# Mutating a minibinder against a transposase zinc-ribbon domain-containing protein

The starting design is an 86-residue helical minibinder that sits against a transposase zinc-ribbon domain-containing protein from Coprobacillaceae, mainly through its first and third helices. All structures and binding effects here are computational predictions, with no experimental measurement behind them.

Target sequence: MNKNNYSLYRLMNIYMNDSLAGIRFFYNIKWPQGFVCEECGSSHYIYDEDNRCFICAHCGHKEDLLAHTVFSECLDNPNSLVLGLYLCLTSKRRVTQKELAQLVTIPTKSAAILIKNTEMIDECNIQEDIIKKMFEVTENPLLKNVSYSNKNESNRAIIPTKAG

Starting binder: MSEEEIDEALEDIAEQIFDSLEDGEIEEIAEKNKDRLIELKKEMSKDDLKKILYFMSFFELDENGEEQEDYIEAVEEFLDLVDEIL

In silico complex, binder last:
């Protein structure tokens, strides 16, 4: 099997050894220009790792990391979800819900969500960009009470968000 | 070992396990790779090594996907031997 663009060992090493890696991945996709409170618009936050939520430092509103995304019902460790995404995007054959759930240790409901939402990603450029972002997560820690500003205005959310 | 060397070593082990389904013995594959497993153990815990090998073995199944149970059983047997070696 030829995976010469990206090392599987390197990916697994990141997501098995850095508890924040998956959080950074989804943060960068959900807020490519930095956190924005859905209630008041403030960019200041405190991250509550135990509850996987962002707490607005201005108004106190709490937003789950995956809220308003297609993964909002996935209560799993974000690292496991990234590994599951990688399998779905790169496997030469279709991965079943049972296989995915077993391999990355997530409920079959979450595996079904991963499979459904990756089937709609047919373009190599989009797949490669998502995978590249999986490896880019090691560069910036989440910081409490600090506005995270991203000058890259052309970044698009690659994983669809749900309306409402 | 570099990440590329680690990746190549793990992929090669997974390929050897898959190839053994024809005529091979898993114990021979484990012995053949004993020094390599010892080197990999310097880079990661035994549990992580086993998990990565299990995960990586899924990618050795080709687009036909026909030998899954036999291959997974062989991988599990190899991982039991890793416990004995390391």
């Amino acid at each position: 099997m030829n995976k010469n663009n990206y090392s599987l060992y390197r990916l697994m090493n990141i997501y098995m050894n850095d508890s924040l890696a998956g959080i950074r991945f989804f943060y960068n996709i959900k807020w490519p220009q930095g956190f924005v409170c859905e209630e008041c618009g403030s960019s200041h936050y405190i991250y509550d790792e135990d509850n996987r939520c962002f707490i607005c430092a201005h108004c106190g509103h709490k937003e789950d990391l995956l809220a308003h995304t297609v993964f909002s019902e996935c209560l799993d460790n974000p690292n496991s979800l990234v590994l599951g995404l990688y399998l779905c995007l790169t496997s030469k054959r279709r991965v079943t819900q049972k296989e995915l759930a077993q391999l990355v240790t997530i409920p079959t409901k979450s595996a079904a969500i991963l499979i459904k939402n990756t089937e709609m990603i047919d373009e190599c450029n989009i797949q490669e960009d998502i995978i590249k972002k999986m490896f880019e997560v090691t560069e910036n820690p989440l910081l409490k009470n600090v506005s995270y500003s991203n000058k890259n205005e052309s970044n698009r959310a690659i994983i669809p968000t749900k309306a409402g | 070992m570099s990440e590329e060397e680690i990746d190549e070593a793990l992929e090669d082990i997974a390929e050897q396990i898959f190839d053994s389904l024809e005529d091979g013995e898993i114990e021979e594959i484990a012995e053949k790779n004993k020094d390599r497993l010892i080197e990999l153990k310097k880079e990661m815990s035994k549990d992580d090594l086993k998990k990565i090998l299990y995960f990586m073995s899924f990618f050795e199944l080709d687009e036909n996907g026909e030998e899954q149970e036999d291959y997974i059983e062989a991988v599990e047997e190899f991982l039991d031997l890793v416990d004995e070696i390391l």

On binder helix 1, Glu3 forms a salt bridge with target Arg10, Ile6 rests on target Tyr9, and Asp7 hydrogen-bonds to target Ser7 and the backbone of Leu8 and Tyr9. Helix 3 lays Ile52, Phe55, Phe58 and Phe59 across a largely nonpolar target surface that includes Leu8, Met12, Leu87 and Leu103.

Each variant mutates the working design, meaning the best binder so far, and is compared with it.

## E60L

With E60L, the binder is predicted to hold the target about as firmly. Glu60 on helix 3 only grazes target Met1, and leucine finds no lasting partner, so the position appears to contribute little. The mutation is not kept.

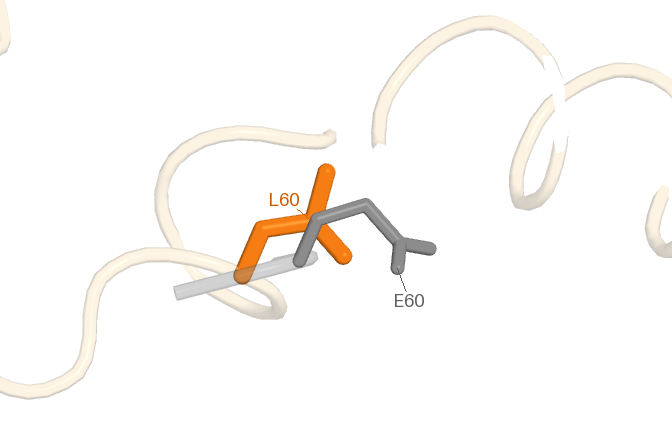
E60L, with the old side chain gray and the new one orange; target residues, blue in close-ups, are too distant to be drawn here. In every panel, a dashed line is a polar contact in that particular model; the description keeps to bonds found in a majority of the models.

## K51I/Y54G/M56I/F59L

Predicted affinity following K51I/Y54G/M56I/F59L, all on helix 3, increases. Ile51 settles against target Met12, which lysine only brushed, while Gly54 gives up tyrosine's hydrogen bond to target Gln102. Ile56 still touches target Leu8, and Leu59 keeps target Leu8, Leu87 and Thr90 but loses Met1 and Tyr86. Replacing a charge beside methionine with a nonpolar group plausibly helps, though no mutation can be credited alone. This becomes the working design.

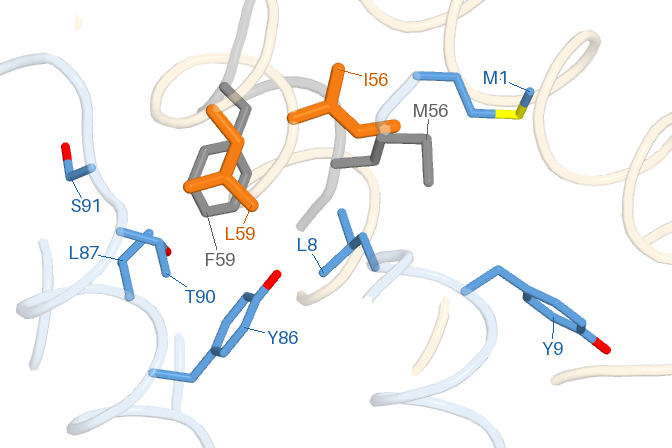
F59L and M56I near target Met1, Leu8, Tyr86, Leu87 and Thr90.

## S57A

Computed affinity after S57A stands about level with that of the working design. Alanine removes a hydrogen bond from helix 3 to target Arg93, which suggests that this bond is worth little. Ser57 stays.

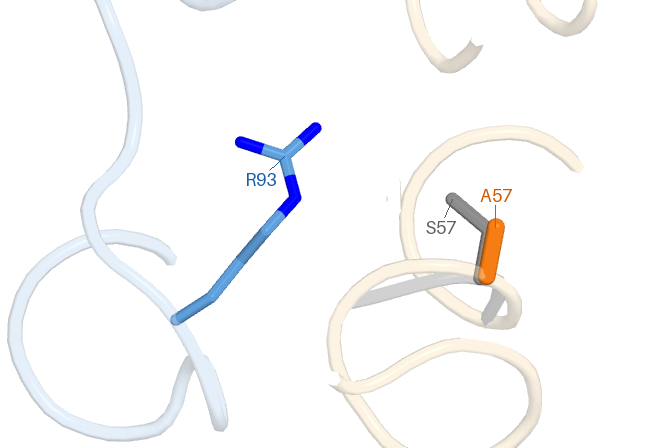
S57A beside target Arg93.

## F55Y/S57D/F58S/E60L

With F55Y/S57D/F58S/E60L, the modelled binder holds the target less firmly. Tyr55 hydrogen-bonds to target Thr90 but loses Leu83, Leu103 and Val104, and Ser58 gives up the ring's packing around target Leu87 and Val95. Asp57 forms a salt bridge with target Arg93, while Leu60 has no steady partner. The new polar links apparently cannot repay the lost packing, and the set is dropped.

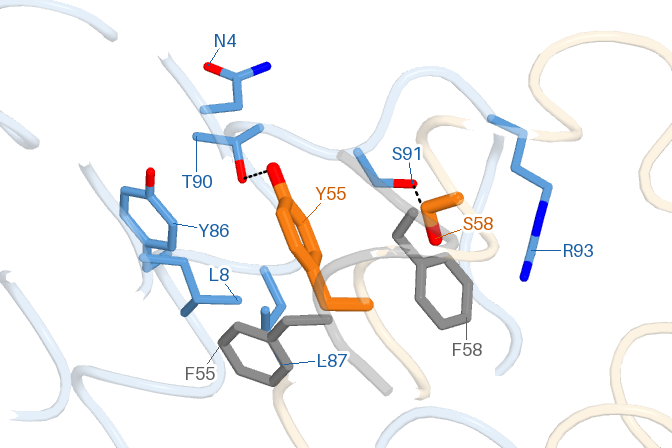
F55Y and F58S near target Leu8, Leu87, Thr90 and Arg93.

## D48M

Predicted affinity following D48M increases sharply. Asp48, early in helix 3, touches only target Met16, whereas methionine spreads over target Tyr9, Met12, Asn13 and Met16. The backbone of binder Glu43 also gains a hydrogen bond to target Tyr9. A flexible, nonpolar chain probably suits this greasy patch much better than a carboxylate, which is costly to remove from water. Met48 joins the working design.

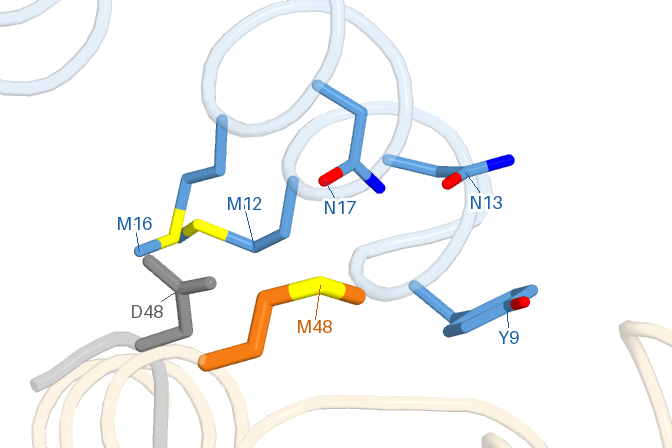
D48M with target Tyr9, Met12, Asn13, Met16 and Asn17.

## E3L

Computed affinity after E3L stands far below that of the working design. Glu3 lies against target Tyr9 and Arg10, but leucine meets target Tyr6 instead. Binder Ile6 also leaves target Tyr9, and binder Asp7 trades target Ser7 for Asn5 and Tyr9. An acid near the target's arginine may help position helix 1, and Glu3 is retained.

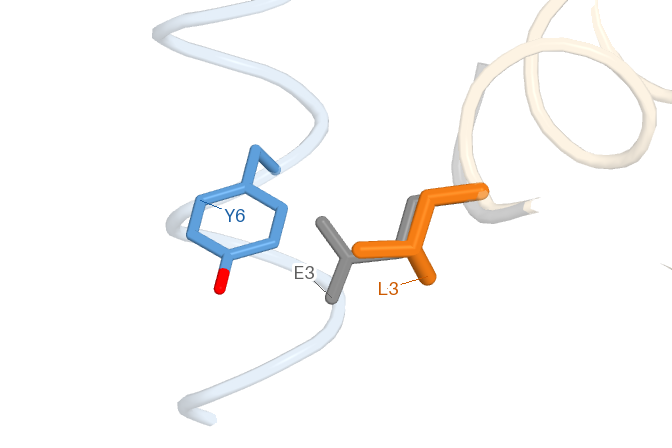
E3L near target Tyr6, with the old binder laid onto the new pose.

## I56V

With I56V, the binder is expected to hold the target less firmly. Both side chains merely skim target Leu8 from helix 3, so the contacts do not explain the decline. Ile56 stays.

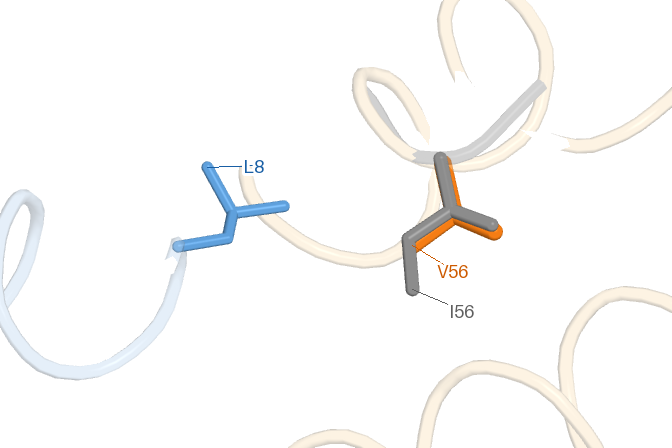
I56V beside target Leu8.

## F55I/F58V/E60Y/L61V

Modelled affinity following F55I/F58V/E60Y/L61V decreases steeply. Of the target pocket around Phe55, isoleucine reaches only Leu8 and Leu87. Val58 keeps target Val95 and Leu103 but loses Leu87, Arg93 and Glu99, while Tyr60 and Val61 add almost no contact. An underfilled pocket is a plausible cause, although the mutations are not separated. None is kept.

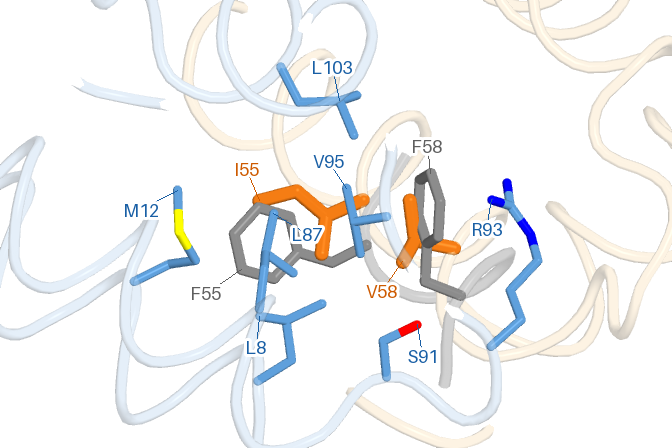
F58V and F55I with target Leu8, Met12, Leu87, Val95 and Leu103.

## F55M

Predicted affinity after F55M stands below that of the working design. Methionine retains target Leu8, Leu83, Leu87 and Leu103 but misses Met12, Tyr86 and Val104. A slender chain seems to fill this pocket less completely than a flat ring, so Phe55 remains.

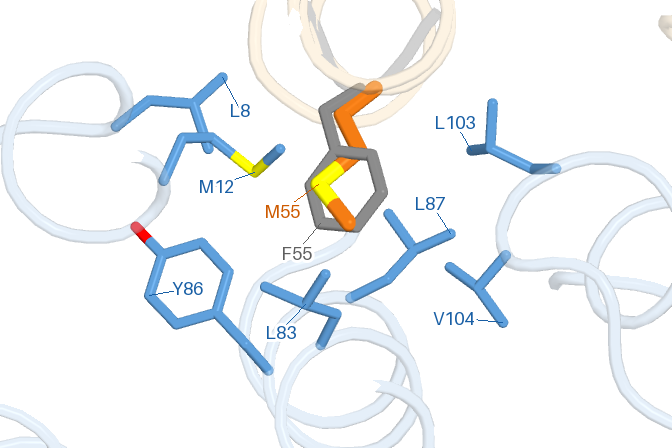
F55M among target Leu8, Met12, Leu83, Tyr86, Leu87, Leu103 and Val104.

## D7E

With D7E, the binder is predicted to hold the target less firmly. Asp7 hydrogen-bonds to target Ser7 and the Tyr9 backbone, whereas glutamate simply leans on Tyr9. The charge is unchanged, so the extra methylene probably spoils the geometry at the start of the target helix. Asp7 is retained.

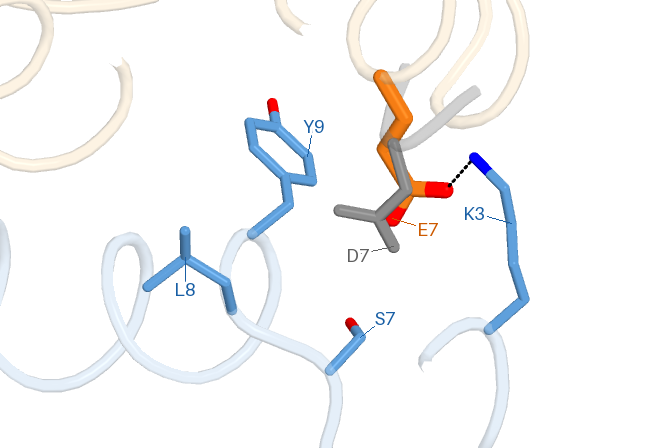
D7E near target Lys3, Ser7, Leu8 and Tyr9.

## I52L/F55Y/Q68W/I72H

Computed affinity following I52L/F55Y/Q68W/I72H decreases. Leu52 keeps isoleucine's partners, but Tyr55 contacts only target Leu8 and Leu87. On helix 4, Trp68 exchanges target Arg93 for Glu99, Leu103 and a hydrogen bond to Gln102, which binder His72 just grazes. Tyrosine's hydroxyl may sit poorly in the nonpolar pocket, though neither variant containing it isolates that effect. The set is discarded.

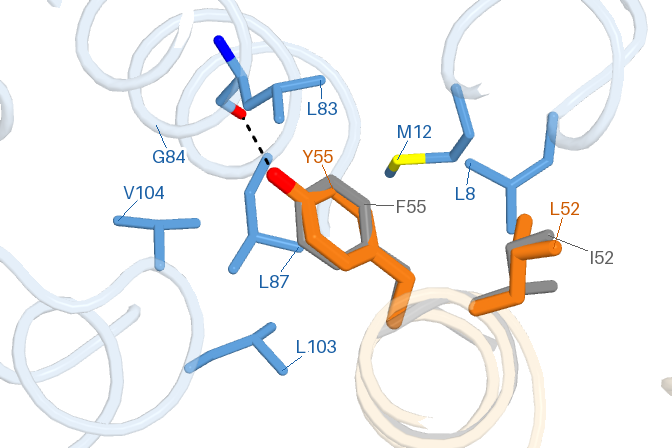
F55Y and I52L with target Leu8, Met12, Leu83, Leu87 and Leu103.

## F58N

Modelled affinity after F58N stands far below that of the working design. Phe58 covers target Leu87, Arg93, Val95, Glu99 and Leu103, while asparagine offers only a hydrogen bond to target Lys92. Binder Asp7 also loses its bonds to target Ser7 and Tyr9. Position 58 appears to need nonpolar bulk, and asparagine is not kept.

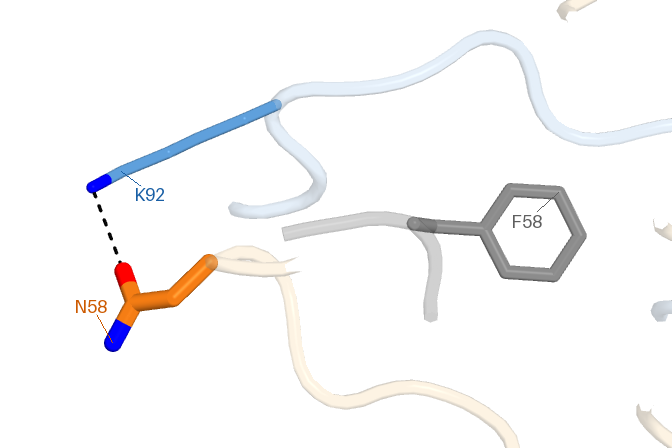
F58N beside target Lys92, with the old binder laid onto the new pose.

## M48F/F55L/F58Q/L59T

With M48F/F55L/F58Q/L59T, the binder is expected to hold the target far less firmly. The pose shifts, and Phe48 trades target Asn13 and Met16 for Met1 and Leu8. Leu55 retains only target Leu103, Gln58 only target Arg93, and Thr59 nothing steady. Stripping so much nonpolar surface from helix 3 likely unseats it, but the blame cannot be divided. The working design is unchanged.

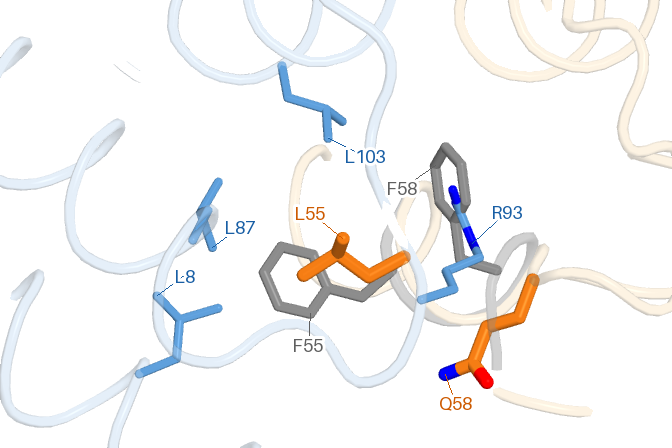
F55L and F58Q near target Leu8, Leu87, Arg93 and Leu103, with the old binder laid onto the new pose.

## F55W

Predicted affinity following F55W decreases. Tryptophan keeps the pocket contacts except target Tyr86 and adds a hydrogen bond to the target's Leu103 backbone. However, the backbone bond between binder Phe58 and target Lys92 disappears. The contacts give no clear explanation, though the larger ring may fit less comfortably. Phe55 stays.

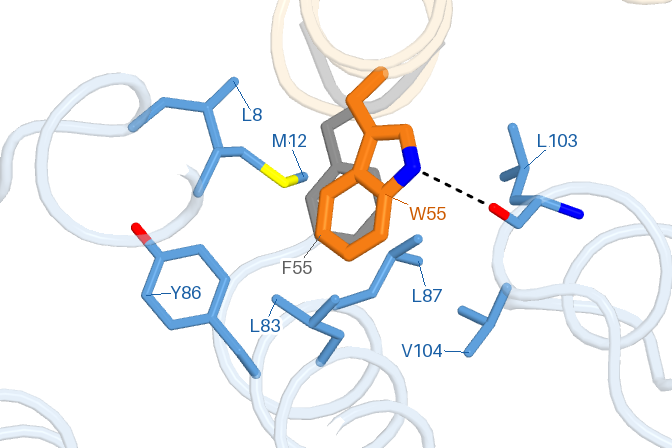
F55W among target Leu8, Met12, Leu83, Tyr86, Leu87, Leu103 and Val104.

## M48H

Computed affinity after M48H stands far below that of the working design. Histidine touches target Met16 and hydrogen-bonds to its backbone, but leaves Tyr9, Met12 and Asn13. As with aspartate, a polar side chain seems unable to cover this patch. Met48 is retained.

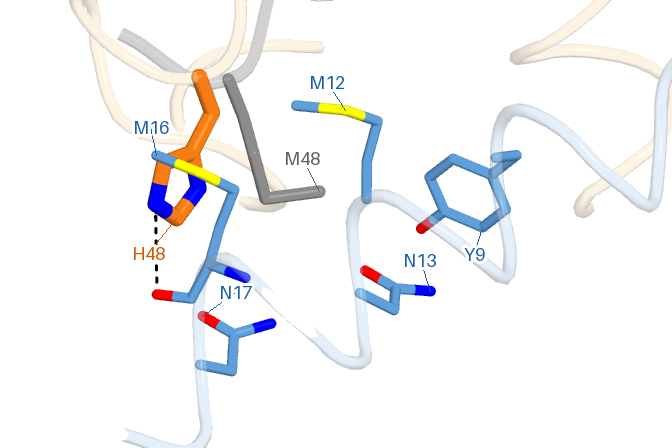
M48H with target Tyr9, Met12, Asn13, Met16 and Asn17.

## F58I

With F58I, the modelled binder holds the target more firmly. Isoleucine keeps only target Leu87 and Glu99, but binder Leu59 now reaches target Leu87 and Ser91, and the backbone of binder Asp62 bonds to target Arg93. A compact side chain that remains nonpolar, unlike asparagine, may let its neighbours settle closer. Ile58 enters the working design.

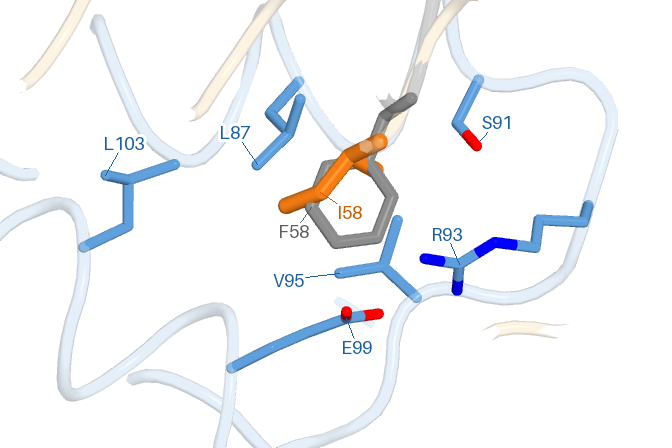
F58I with target Leu87, Ser91, Arg93, Val95, Glu99 and Leu103.

## F55L

Predicted affinity following F55L decreases sharply. Leucine keeps target Leu8, Met12 and Leu87 but loses Leu83, Tyr86, Leu103 and Val104. It is probably too small to span the pocket as the phenyl ring does, and it is not kept.

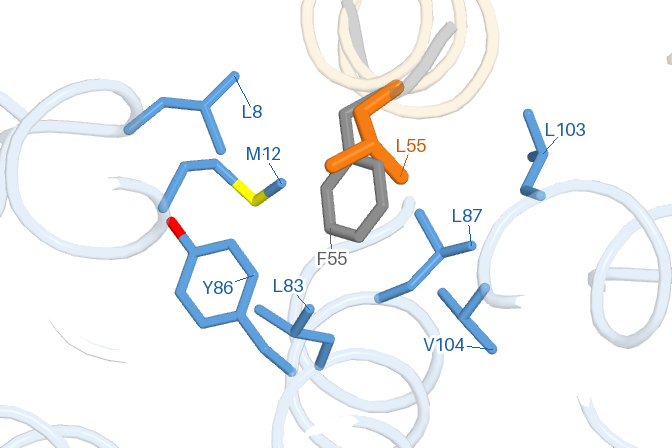
F55L among target Leu8, Met12, Leu83, Tyr86, Leu87, Leu103 and Val104.

## The resulting design

The best design carries D48M/K51I/Y54G/M56I/F58I/F59L and is predicted to bind far more strongly than the starting one.

Final binder: MSEEEIDEALEDIAEQIFDSLEDGEIEEIAEKNKDRLIELKKEMSKDMLKIILGFISILELDENGEEQEDYIEAVEEFLDLVDEIL

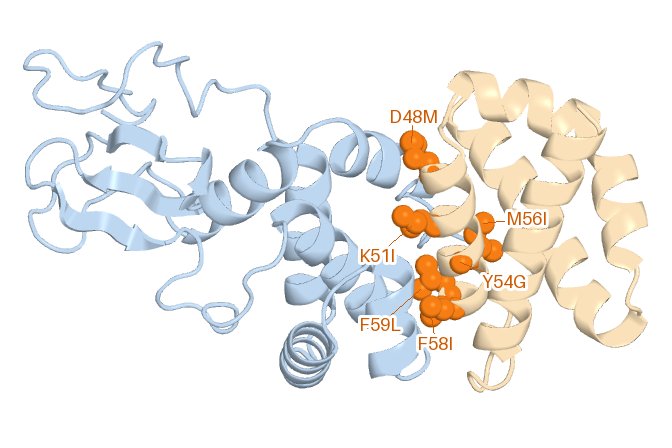
The whole final complex, with the target pale blue, the binder pale orange and the side chains that differ from the start as orange spheres.

## What this target wants from a binder

The predictions favor a nonpolar face on binder helix 3, centred on Phe55, which spans the target pocket from Leu8 and Met12 to Leu103 and Val104. Methionine, tryptophan and especially leucine fare worse there. Position 48 does best with flexible methionine over target Tyr9, Met12 and Met16, and position 58 with compact, nonpolar isoleucine. Binder Ile51, Gly54, Ile56 and Leu59 are supported as a group, with isoleucine also preferred to valine at 56.

On binder helix 1, the predictions favor keeping the acids: Glu3 beside target Arg10, and the short Asp7 bonded to target Ser7 and the adjacent backbone. The single mutations tried at binder positions 57 and 60 make little difference.

For predicted affinity, the changes to avoid are polar side chains at binder positions 48 and 58, resizing Phe55, and giving up fitted nonpolar packing for a new hydrogen bond or salt bridge.